The target was a Big-1 domain-containing protein from unclassified Candidatus Bathyarchaeota.

Target sequence: MTRDPRTIAPGEKSTFTIQMDDSGRPLQDVEISFEVQPKEAGSMESDKVKTDAKGCATGIFVASKSIDKDVDALVKAKWKMGGQDKDCTMIVEVRPGLSKTK

Starting nanobody, numbered sequentially rather than by an antibody scheme: QVQLQESGGGLVQAGGSLRLSCAAAGRTLSVFAYGWFRQAPGKEREFVGTMFLRVGSTYYADSVKGRFIISRDNAKNTVYLQMNSLKPEDTAVYYCAAPELDSDGQLTDEYWGQGTQVTVSS

Structure prediction before any mutation:
Amino acid sequence: MTRDPRTIAPGEKSTFTIQMDDSGRPLQDVEISFEVQPKEAGSMESDKVKTDAKGCATGIFVASKSIDKDVDALVKAKWKMGGQDKDCTMIVEVRPGLSKTK
Amino acid sequence: QVQLQESGGGLVQAGGSLRLSCAAAGRTLSVFAYGWFRQAPGKEREFVGTMFLRVGSTYYADSVKGRFIISRDNAKNTVYLQMNSLKPEDTAVYYCAAPELDSDGQLTDEYWGQGTQVTVSS
């Protein structure tokens, strides 16, 4: 899983991209669900997405506008593969100080 | 590797207070955050609060905000959860957790304690 940008201001967005393959073969139609911790840091625009024909899925994290202290939000992506639960987690940094630079 | 151990749980009357401890043992790591979670019987594990170590920020679930306070003792590598004004709905097994990240911010390890029971009687 990749994420861009790594650091955002309150109310801004970060895109999480997941590529799924089996030995280089794209895996289409894999359902991915997202969780955010702490929930106060923000939310995903869609809590479930599916991989496309290239094996790619995207989730968009939106930082809460009410964040007034630095937080590192843990964005967990979950899916099933062959009946097994799989997951991966990556942070996005939410920094109130960035709002003042734009 | 890193082992977390909770302590300080017990039985307390509603309105009372408890302080939980989470001590890290083994290899000392630069952990970016400590989290507290709880799980009541028949419910999913829920977030209680977290402390981000580099910036010192704390965040709490709405259900505990204003009543629970996370602190740490840097010298002892110990994080505390002070629970005040306890209610019966605070009854749960309480866990501390410490995620470990790589340089890209991806989770590589997640350390959990064994849990400590907190029971709040009415």
């Amino acid at each position: 899983m990749t994420r861009d940008p790594r650091t955002i201001a309150p109310g801004e967005k970060s895109t999480f991209t997941i590529q799924m393959d089996d030995s280089g073969r794209p895996l289409q139609d894999v359902e991915i669900s997202f969780e955010v911790q702490p929930k106060e840091a923000g939310s995903m625009e869609s809590d479930k997405v599916k991989t496309d024909a290239k094996g790619c899925a995207t989730g968009i994290f939106v930082a809460s506008k009410s964040i007034d202290k630095d937080v590192d939000a843990l964005v967990k992506a979950k899916w099933k593969m062959g009946g097994q639960d799989k997951d991966c987690t990556m942070i996005v940094e939410v920094r109130p100080g960035l709002s003042k630079t734009k | 590797q890193v082992q977390l151990q909770e302590s300080g749980g017990g039985l307390v009357q509603a309105g009372g207070s408890l302080r939980l401890s989470c001590a890290a043992a083994g290899r000392t790591l630069s952990v970016f955050a400590y989290g507290w979670f709880r799980q009541a019987p028949g419910k999913e594990r829920e977030f209680v609060g977290t402390m981000f170590l580099r910036v010192g920020s704390t965040y709490y679930a709405d259900s505990v905000k204003g009543r629970f306070i996370i602190s740490r003792d840097n010298a002892k590598n110990t994080v505390y959860l002070q629970m005040n004004s306890l209610k019966p709905e605070d009854t749960a097994v309480y866990y501390c957790a410490a995620p470990e990240l790589d340089s890209d911010g991806q989770l590589t390890d997640e350390y959990w304690g064994q849990g400590t029971q907190v029971t709040v009687s009415s």

Nothing was measured in the laboratory; all structures and effects on binding were computed predictions.

The first mutant changed binder Ala33 to Asp in CDR1 and Pro99 to Gly in CDR3. Neither original residue had a steady contact with the target. Set against the starting design, which served as the reference, its predicted binding was far inferior. The mutant could not be placed reliably on the target, so no contacts explained the result. A new charge or a more flexible backbone may have disturbed the loops. Neither edit was kept.

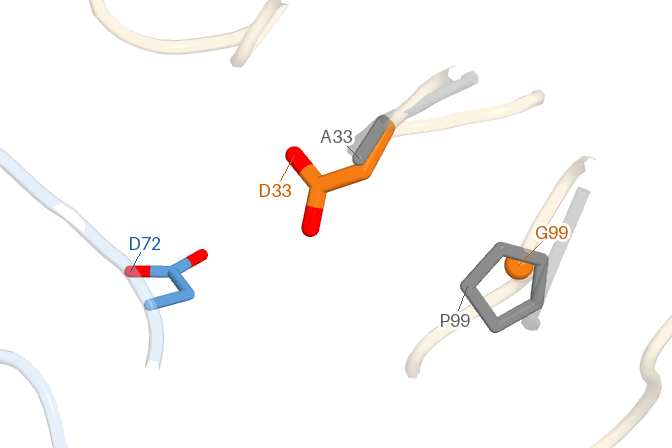
Ala33 to Asp and Pro99 to Gly are shown with target Asp72, with old side chains in gray, new ones in orange and target residues in blue. Dashes in these pictures mark polar contacts in a single prediction; the text follows the consensus of the predictions, so the two can differ.

Binder Ser57 to Arg in CDR2 was paired with Asp102 to Arg in CDR3. Ser57 had hydrogen-bonded to the backbone of target Asp70, while Asp102 had no steady partner. The pair seemed to leave predicted affinity about where it was, and the reference stood. Arg57 lay near the like charge of target Lys69, and Arg102 made no lasting contact. Binder Arg54 gained a salt bridge to target Glu93, but binder Thr58 and Tyr59 lost hydrogen bonds to target Lys69. These changes may have cancelled out.

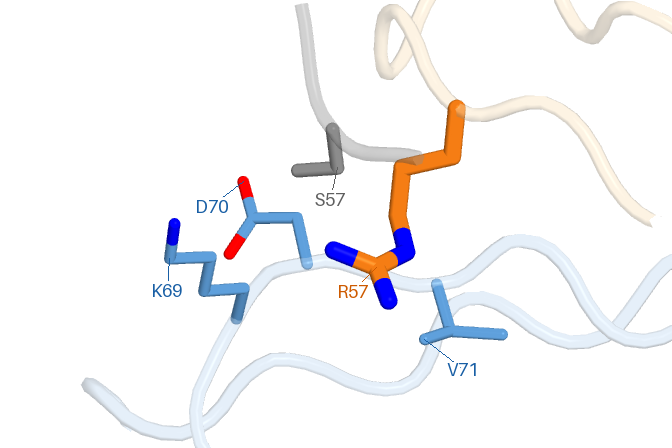
Ser57 to Arg is shown with target Lys69, Asp70 and Val71.

Ser57 to Arg was next combined with Leu29 to Ser, at a CDR1 position with no steady target contact. The predicted outcome, compared with the reference, was a gain, and this mutant became the reference. Ser29 remained unengaged, and Arg57 only grazed target Lys69, Asp70 and Val71. Binder Arg54 again paired with target Glu93, and binder Phe52 exchanged target Val71 for Leu74. Both shifts had also occurred in the preceding mutant, so the contacts did not readily explain the different outcomes.

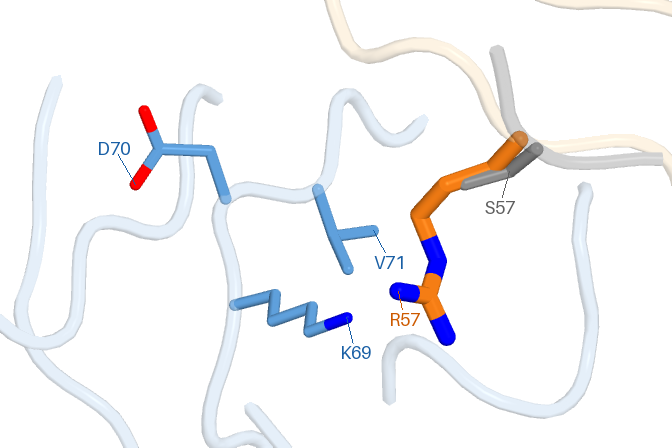
Ser57 to Arg is shown with target Lys69, Asp70 and Val71, with the old binder laid onto the new pose.

In CDR3, Glu100 to Leu accompanied Leu101 to Phe. Glu100 had no steady partner, and Leu101 had rested against target Ile91. The edits left the binder's modelled hold tighter than that of the reference, and both were carried forward. Phe101 reached target Leu74 and Thr89 as well as Ile91, whereas Leu100 made no lasting contact. The larger aromatic ring probably covered this mostly nonpolar strand surface better, although its effect was not separated from the removal of the Glu100 charge.

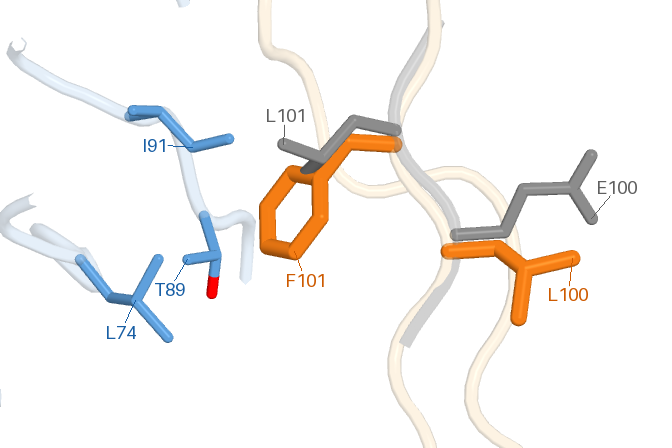
Leu101 to Phe and Glu100 to Leu are shown with target Leu74, Thr89 and Ile91.

The next mutant carried Val31 to Ile in CDR1 and Val55 to Thr in CDR2. Val31 had no steady contact, while Val55 had touched target Asp70 and Val71. As a result of these edits, much predicted affinity was lost, and the reference was retained. Ile31 remained unengaged, and Thr55 touched only Asp70. Binder Arg54 traded its salt bridges with target Asp72 and Glu93 for one with Asp70. Replacing a methyl group with a hydroxyl may have unsettled this part of CDR2.

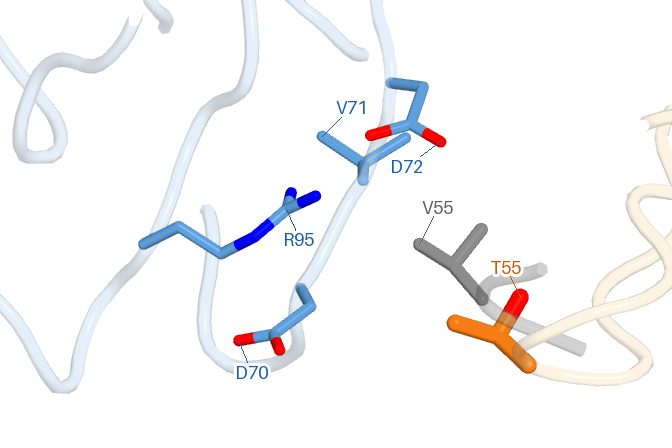
Val55 to Thr is shown with target Asp70, Val71, Asp72 and Arg95.

Binder Phe52 to Ile in CDR2 was combined with Phe101 to His. Phe52 had lain against target Pro38 and Leu74, and Phe101 against target Leu74, Thr89 and Ile91. When this mutant was set against the reference, its computed binding proved far inferior, and it was dropped. No dependable bound arrangement emerged. Removing one ring and making the other more polar plausibly undermined the packing around target Leu74.

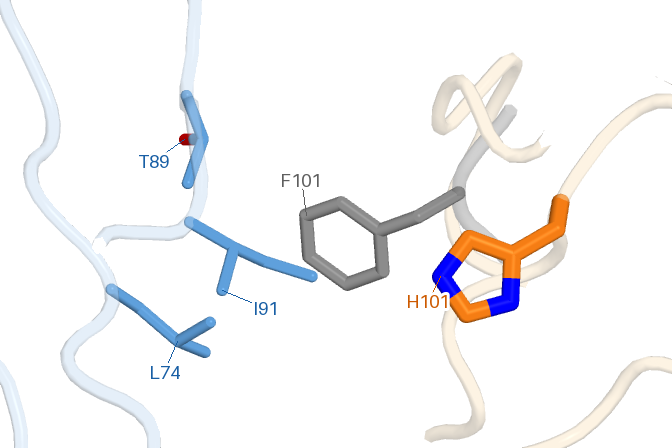
Phe101 to His is shown with target Leu74, Thr89 and Ile91, with the mutant laid onto the earlier design's pose.

Asp104 to Tyr and Gly105 to Thr altered adjacent CDR3 residues. The Asp104 backbone had hydrogen-bonded to target Arg3, and the Gly105 backbone to that of target Ile91. These edits appeared to leave predicted affinity much lower, and neither was kept. Tyr104 only brushed target Arg3 and Met90. Thr105 preserved the backbone bond, leaned on Ile91 and hydrogen-bonded to Arg3. The added contacts did not account for the loss, but a branched residue may have strained a loop shape that glycine allowed.

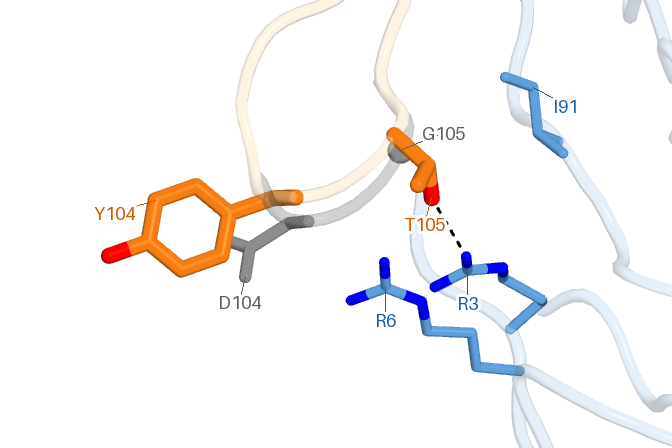
Gly105 to Thr and Asp104 to Tyr are shown with target Arg3, Arg6 and Ile91.

Thr50 to Asn in CDR2 came with Pro99 to Thr in CDR3. Thr50 had only just reached target Gln37, and Pro99 had no steady partner. Relative to the reference, the computed binding outcome was a gain, making this mutant the new reference. Asn50 hydrogen-bonded to Gln37, probably helped by the longer reach of its amide. Binder Val55 gained contact with target Asp72, and binder Arg57 with target Lys69 and the Asp70 backbone. Thr99 made no lasting contact but could have contributed through loop shape.

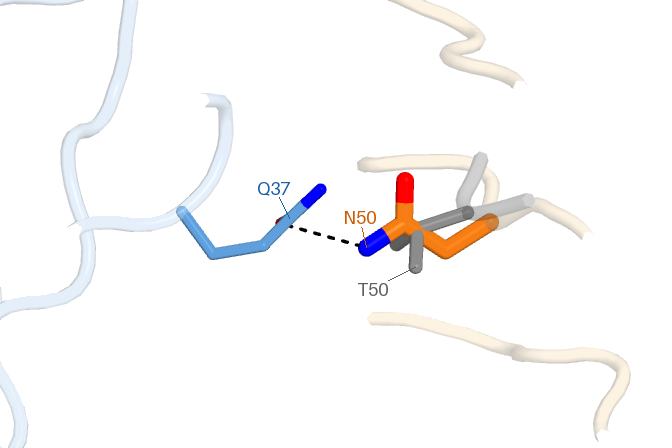
Thr50 to Asn is shown with target Gln37.

Binder Arg54 to Asn was paired with Gly105 to Arg. Arg54 had formed salt bridges with target Asp72 and Glu93, close to target Arg95, and Gly105 had bonded to the target Ile91 backbone. The edits left the predicted hold much looser than in the reference and were discarded. Asn54 offered only a hydrogen bond to Asp72, and Arg105 had no steady contact. Losing both the charge pairing and the backbone bond probably outweighed a new salt bridge between binder Glu110 and target Lys76.

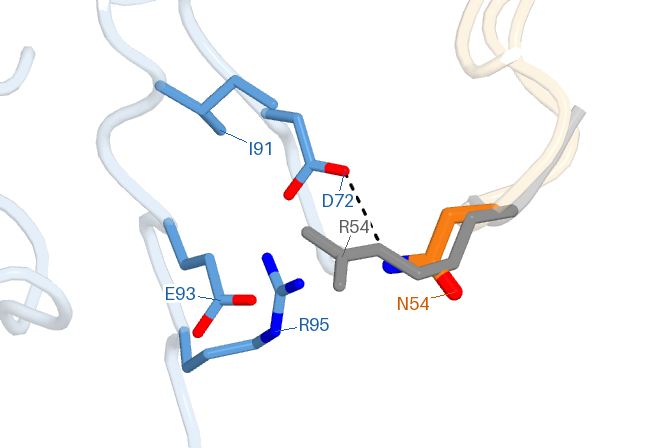
Arg54 to Asn is shown with target Asp72, Ile91, Glu93 and Arg95.

Another mutant joined binder Phe52 to Trp with Phe101 to His. In the reference, Phe52 touched target Gln37, Pro38, Asp72 and Leu74, while Phe101 covered target Leu74, Thr89 and Ile91. With these edits, predicted affinity was lost, and the reference stood. Trp52 kept the same partners, but His101 reached only Ile91, and binder Asn50 lost its bond to Gln37. The smaller, more polar histidine was a likely cause, although the bulk of tryptophan may also have displaced Asn50.

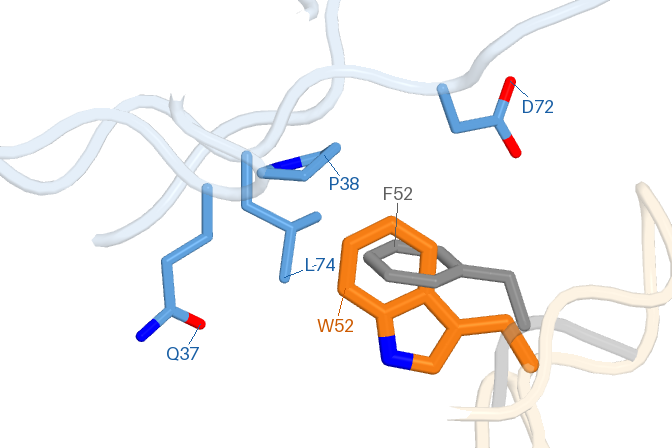
Phe52 to Trp is shown with target Gln37, Pro38, Asp72 and Leu74.

Arg54 to Asn was then combined with Arg57 to Gly, both in CDR2. Arg54 had paired with target Asp72 and Glu93, and Arg57 had contacted target Lys69 and the Asp70 backbone. Compared with the reference, the mutant's modelled binding was far inferior, and it was set aside. Neither new residue engaged the target steadily, and the binder shifted position. The arginines may together have anchored CDR2 on this largely acidic surface.

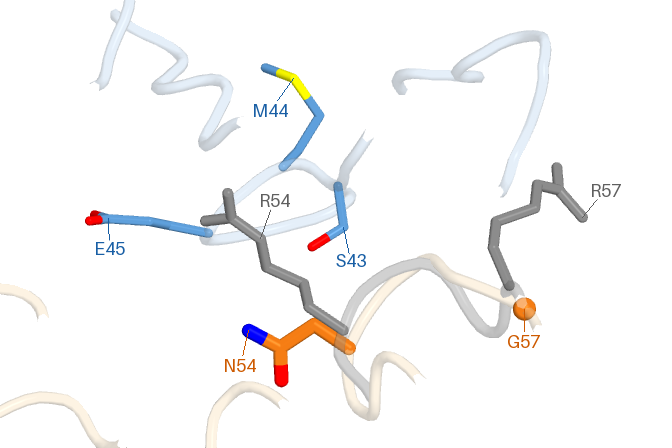
Arg54 to Asn and Arg57 to Gly are shown with target Ser43, Met44 and Glu45, with the old binder laid onto the new pose.

Also in CDR2, Phe52 to Tyr accompanied Val55 to Thr. Phe52 had sat against target Gln37, Pro38, Asp72 and Leu74, and Val55 against target Asp70 and Asp72. It seemed that the pair left expected affinity much lower, so the reference was unchanged. Tyr52 merely skimmed those partners, Thr55 had no steady contact, and binder Arg57 lost its bond to Asp70. Each edit introduced a hydroxyl, which may have been costly to bury without a hydrogen-bond partner.

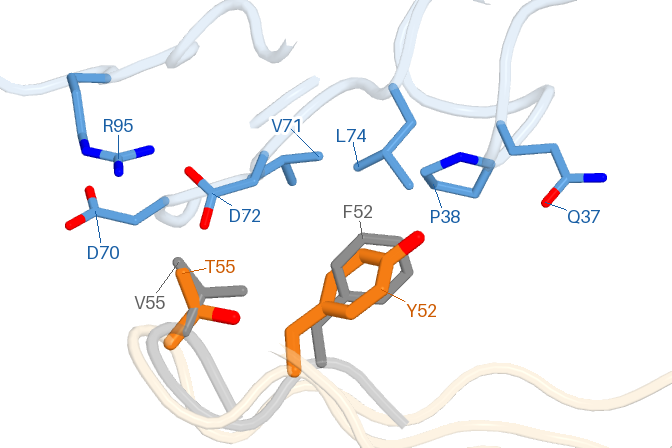
Phe52 to Tyr and Val55 to Thr are shown with target residues including Gln37, Pro38, Asp70, Asp72 and Leu74.

Binder Arg57 to Asn was paired with Gly105 to Asp. The original residues had hydrogen-bonded to the target backbone at Asp70 and Ile91, respectively. The predicted outcome against the reference was a large loss, and the edits were not retained. Both bonds survived, and Asp105 formed salt bridges with target Arg3 and Arg6, though near the like charge of target Glu93. However, the backbones of binder Ser103 and Asp104 lost their bonds to those arginines, again suggesting that the loop accommodated glycine best.

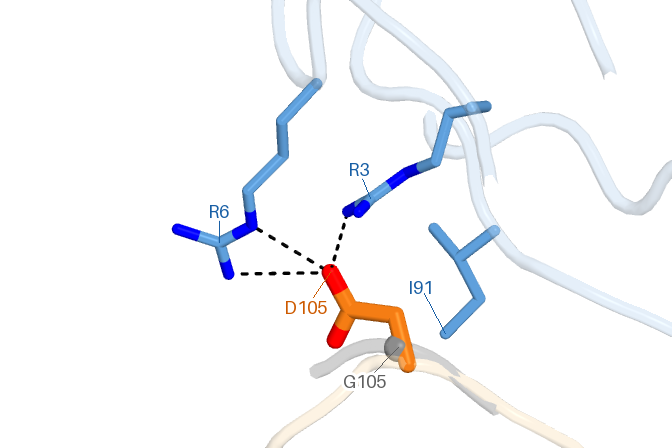
Gly105 to Asp is shown with target Arg3, Arg6 and Ile91.

Binder Asn50 to Thr and Phe101 to Leu restored starting residues. Asn50 had bonded to target Gln37, and Phe101 had spanned target Leu74, Thr89 and Ile91. The reversions left the computed hold looser than that of the reference, which was kept. Thr50 made no steady contact, and Leu101 touched only Ile91. The loss could have reflected the missing hydrogen bond, the reduced nonpolar coverage or both.

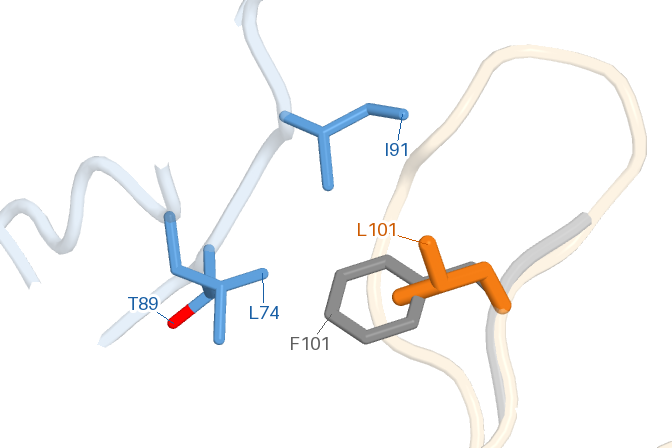
Phe101 to Leu is shown with target Leu74, Thr89 and Ile91.

Binder Phe101 to Leu was also combined with Arg57 to Ser. Phe101 had covered the same strand patch, while Arg57 had met target Lys69 and Asp70. Affinity was predicted to be lost as a result, and neither edit was adopted. Ser57 had no lasting contact, and Leu101 again reached only target Ile91. This recurring pattern supported a role for the phenylalanine ring, although no mutant isolated it.

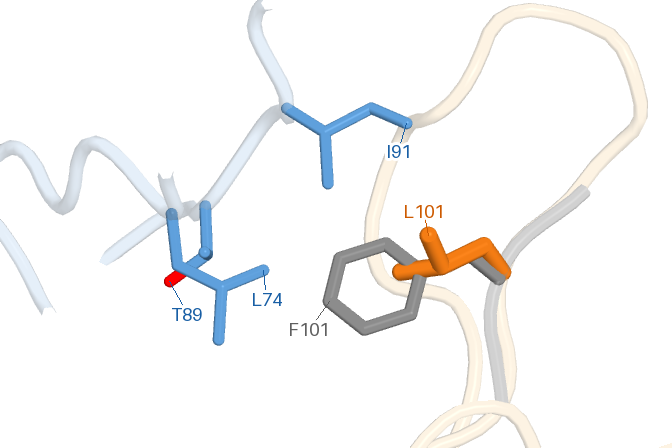
Target Leu74, Thr89 and Ile91 are shown beside the edit Phe101 to Leu.

Tyr59 to Leu in CDR2 came with Leu107 to Tyr in CDR3. Tyr59 had rested on target Pro38, while Leu107 had lain against target Thr89 and shared a backbone hydrogen bond with it. Set against the reference, this mutant showed far inferior predicted binding and was dropped. Its position on the target was too uncertain for contacts to be read. Altered side-chain size may have spoiled the fit at either site.

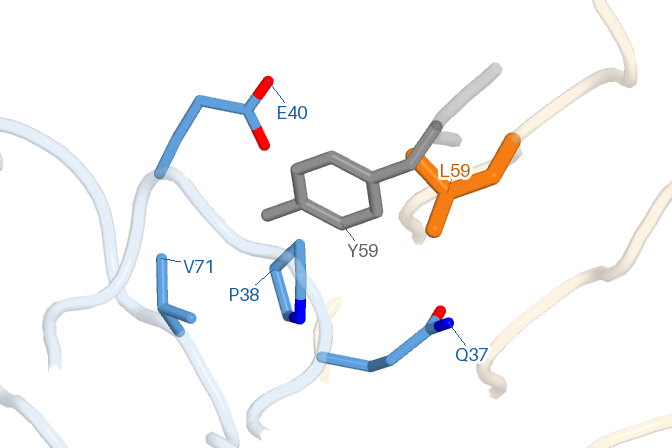
Tyr59 to Leu is shown with target Gln37, Pro38, Glu40 and Val71.

Binder Tyr59 to Leu was then paired with Leu107 to Gln, at the same contacts with target Pro38 and Thr89. The edits appeared to leave modelled affinity much lower, and the reference stood. Both new residues kept their predecessors' partners, so local contacts did not explain the loss. Elsewhere, binder Asn50 lost its bond to target Gln37, and binder Val55 parted from target Asp72. Tyr59 may have supported CDR2, but a cost from the polar Gln107 could not be excluded.

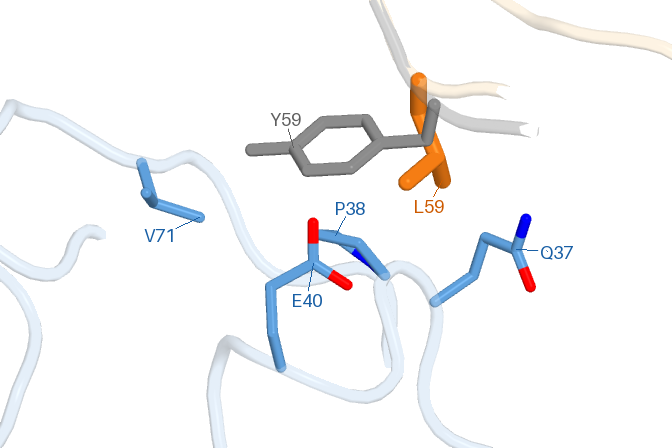
Target Gln37, Pro38, Glu40 and Val71 are shown beside the edit Tyr59 to Leu.

The best design overall carried Leu29 to Ser, Thr50 to Asn, Ser57 to Arg, Pro99 to Thr, Glu100 to Leu and Leu101 to Phe. It was predicted to bind far better than the starting nanobody, with a confidently modelled interface.

Final sequence: QVQLQESGGGLVQAGGSLRLSCAAAGRTSSVFAYGWFRQAPGKEREFVGNMFLRVGRTYYADSVKGRFIISRDNAKNTVYLQMNSLKPEDTAVYYCAATLFDSDGQLTDEYWGQGTQVTVSS

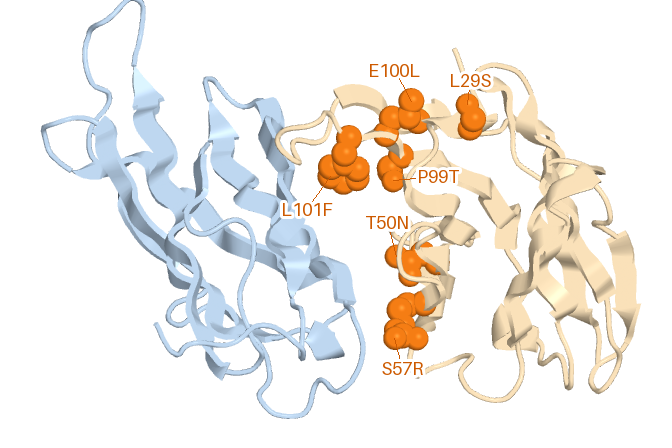
The whole final complex is shown with the target in pale blue, the binder in pale orange and side chains that differ from the start as orange spheres.

Because edits came in pairs, preferences at single positions remained inferences. In CDR3, the predictions favored a large nonpolar ring at binder position 101 over target Leu74, Thr89 and Ile91. They also favored backbone hydrogen bonds from binder Ser103, Asp104, Gly105 and Leu107 to target Arg6, Arg3, Ile91 and Thr89, respectively. In CDR2, they favored an amide at 50 for target Gln37, phenylalanine at 52 against target Pro38 and Leu74, and arginine at 54 for target Asp72 and Glu93. Binder Val55 and Arg57 beside target Asp70, and binder Tyr59 on target Pro38, rounded out that surface. The predictions argued against adding hydroxyls at 52 and 55, removing the charge at 54, placing leucine at 59 or a smaller residue at 101, and replacing Gly105, even where the new side chain formed salt bridges.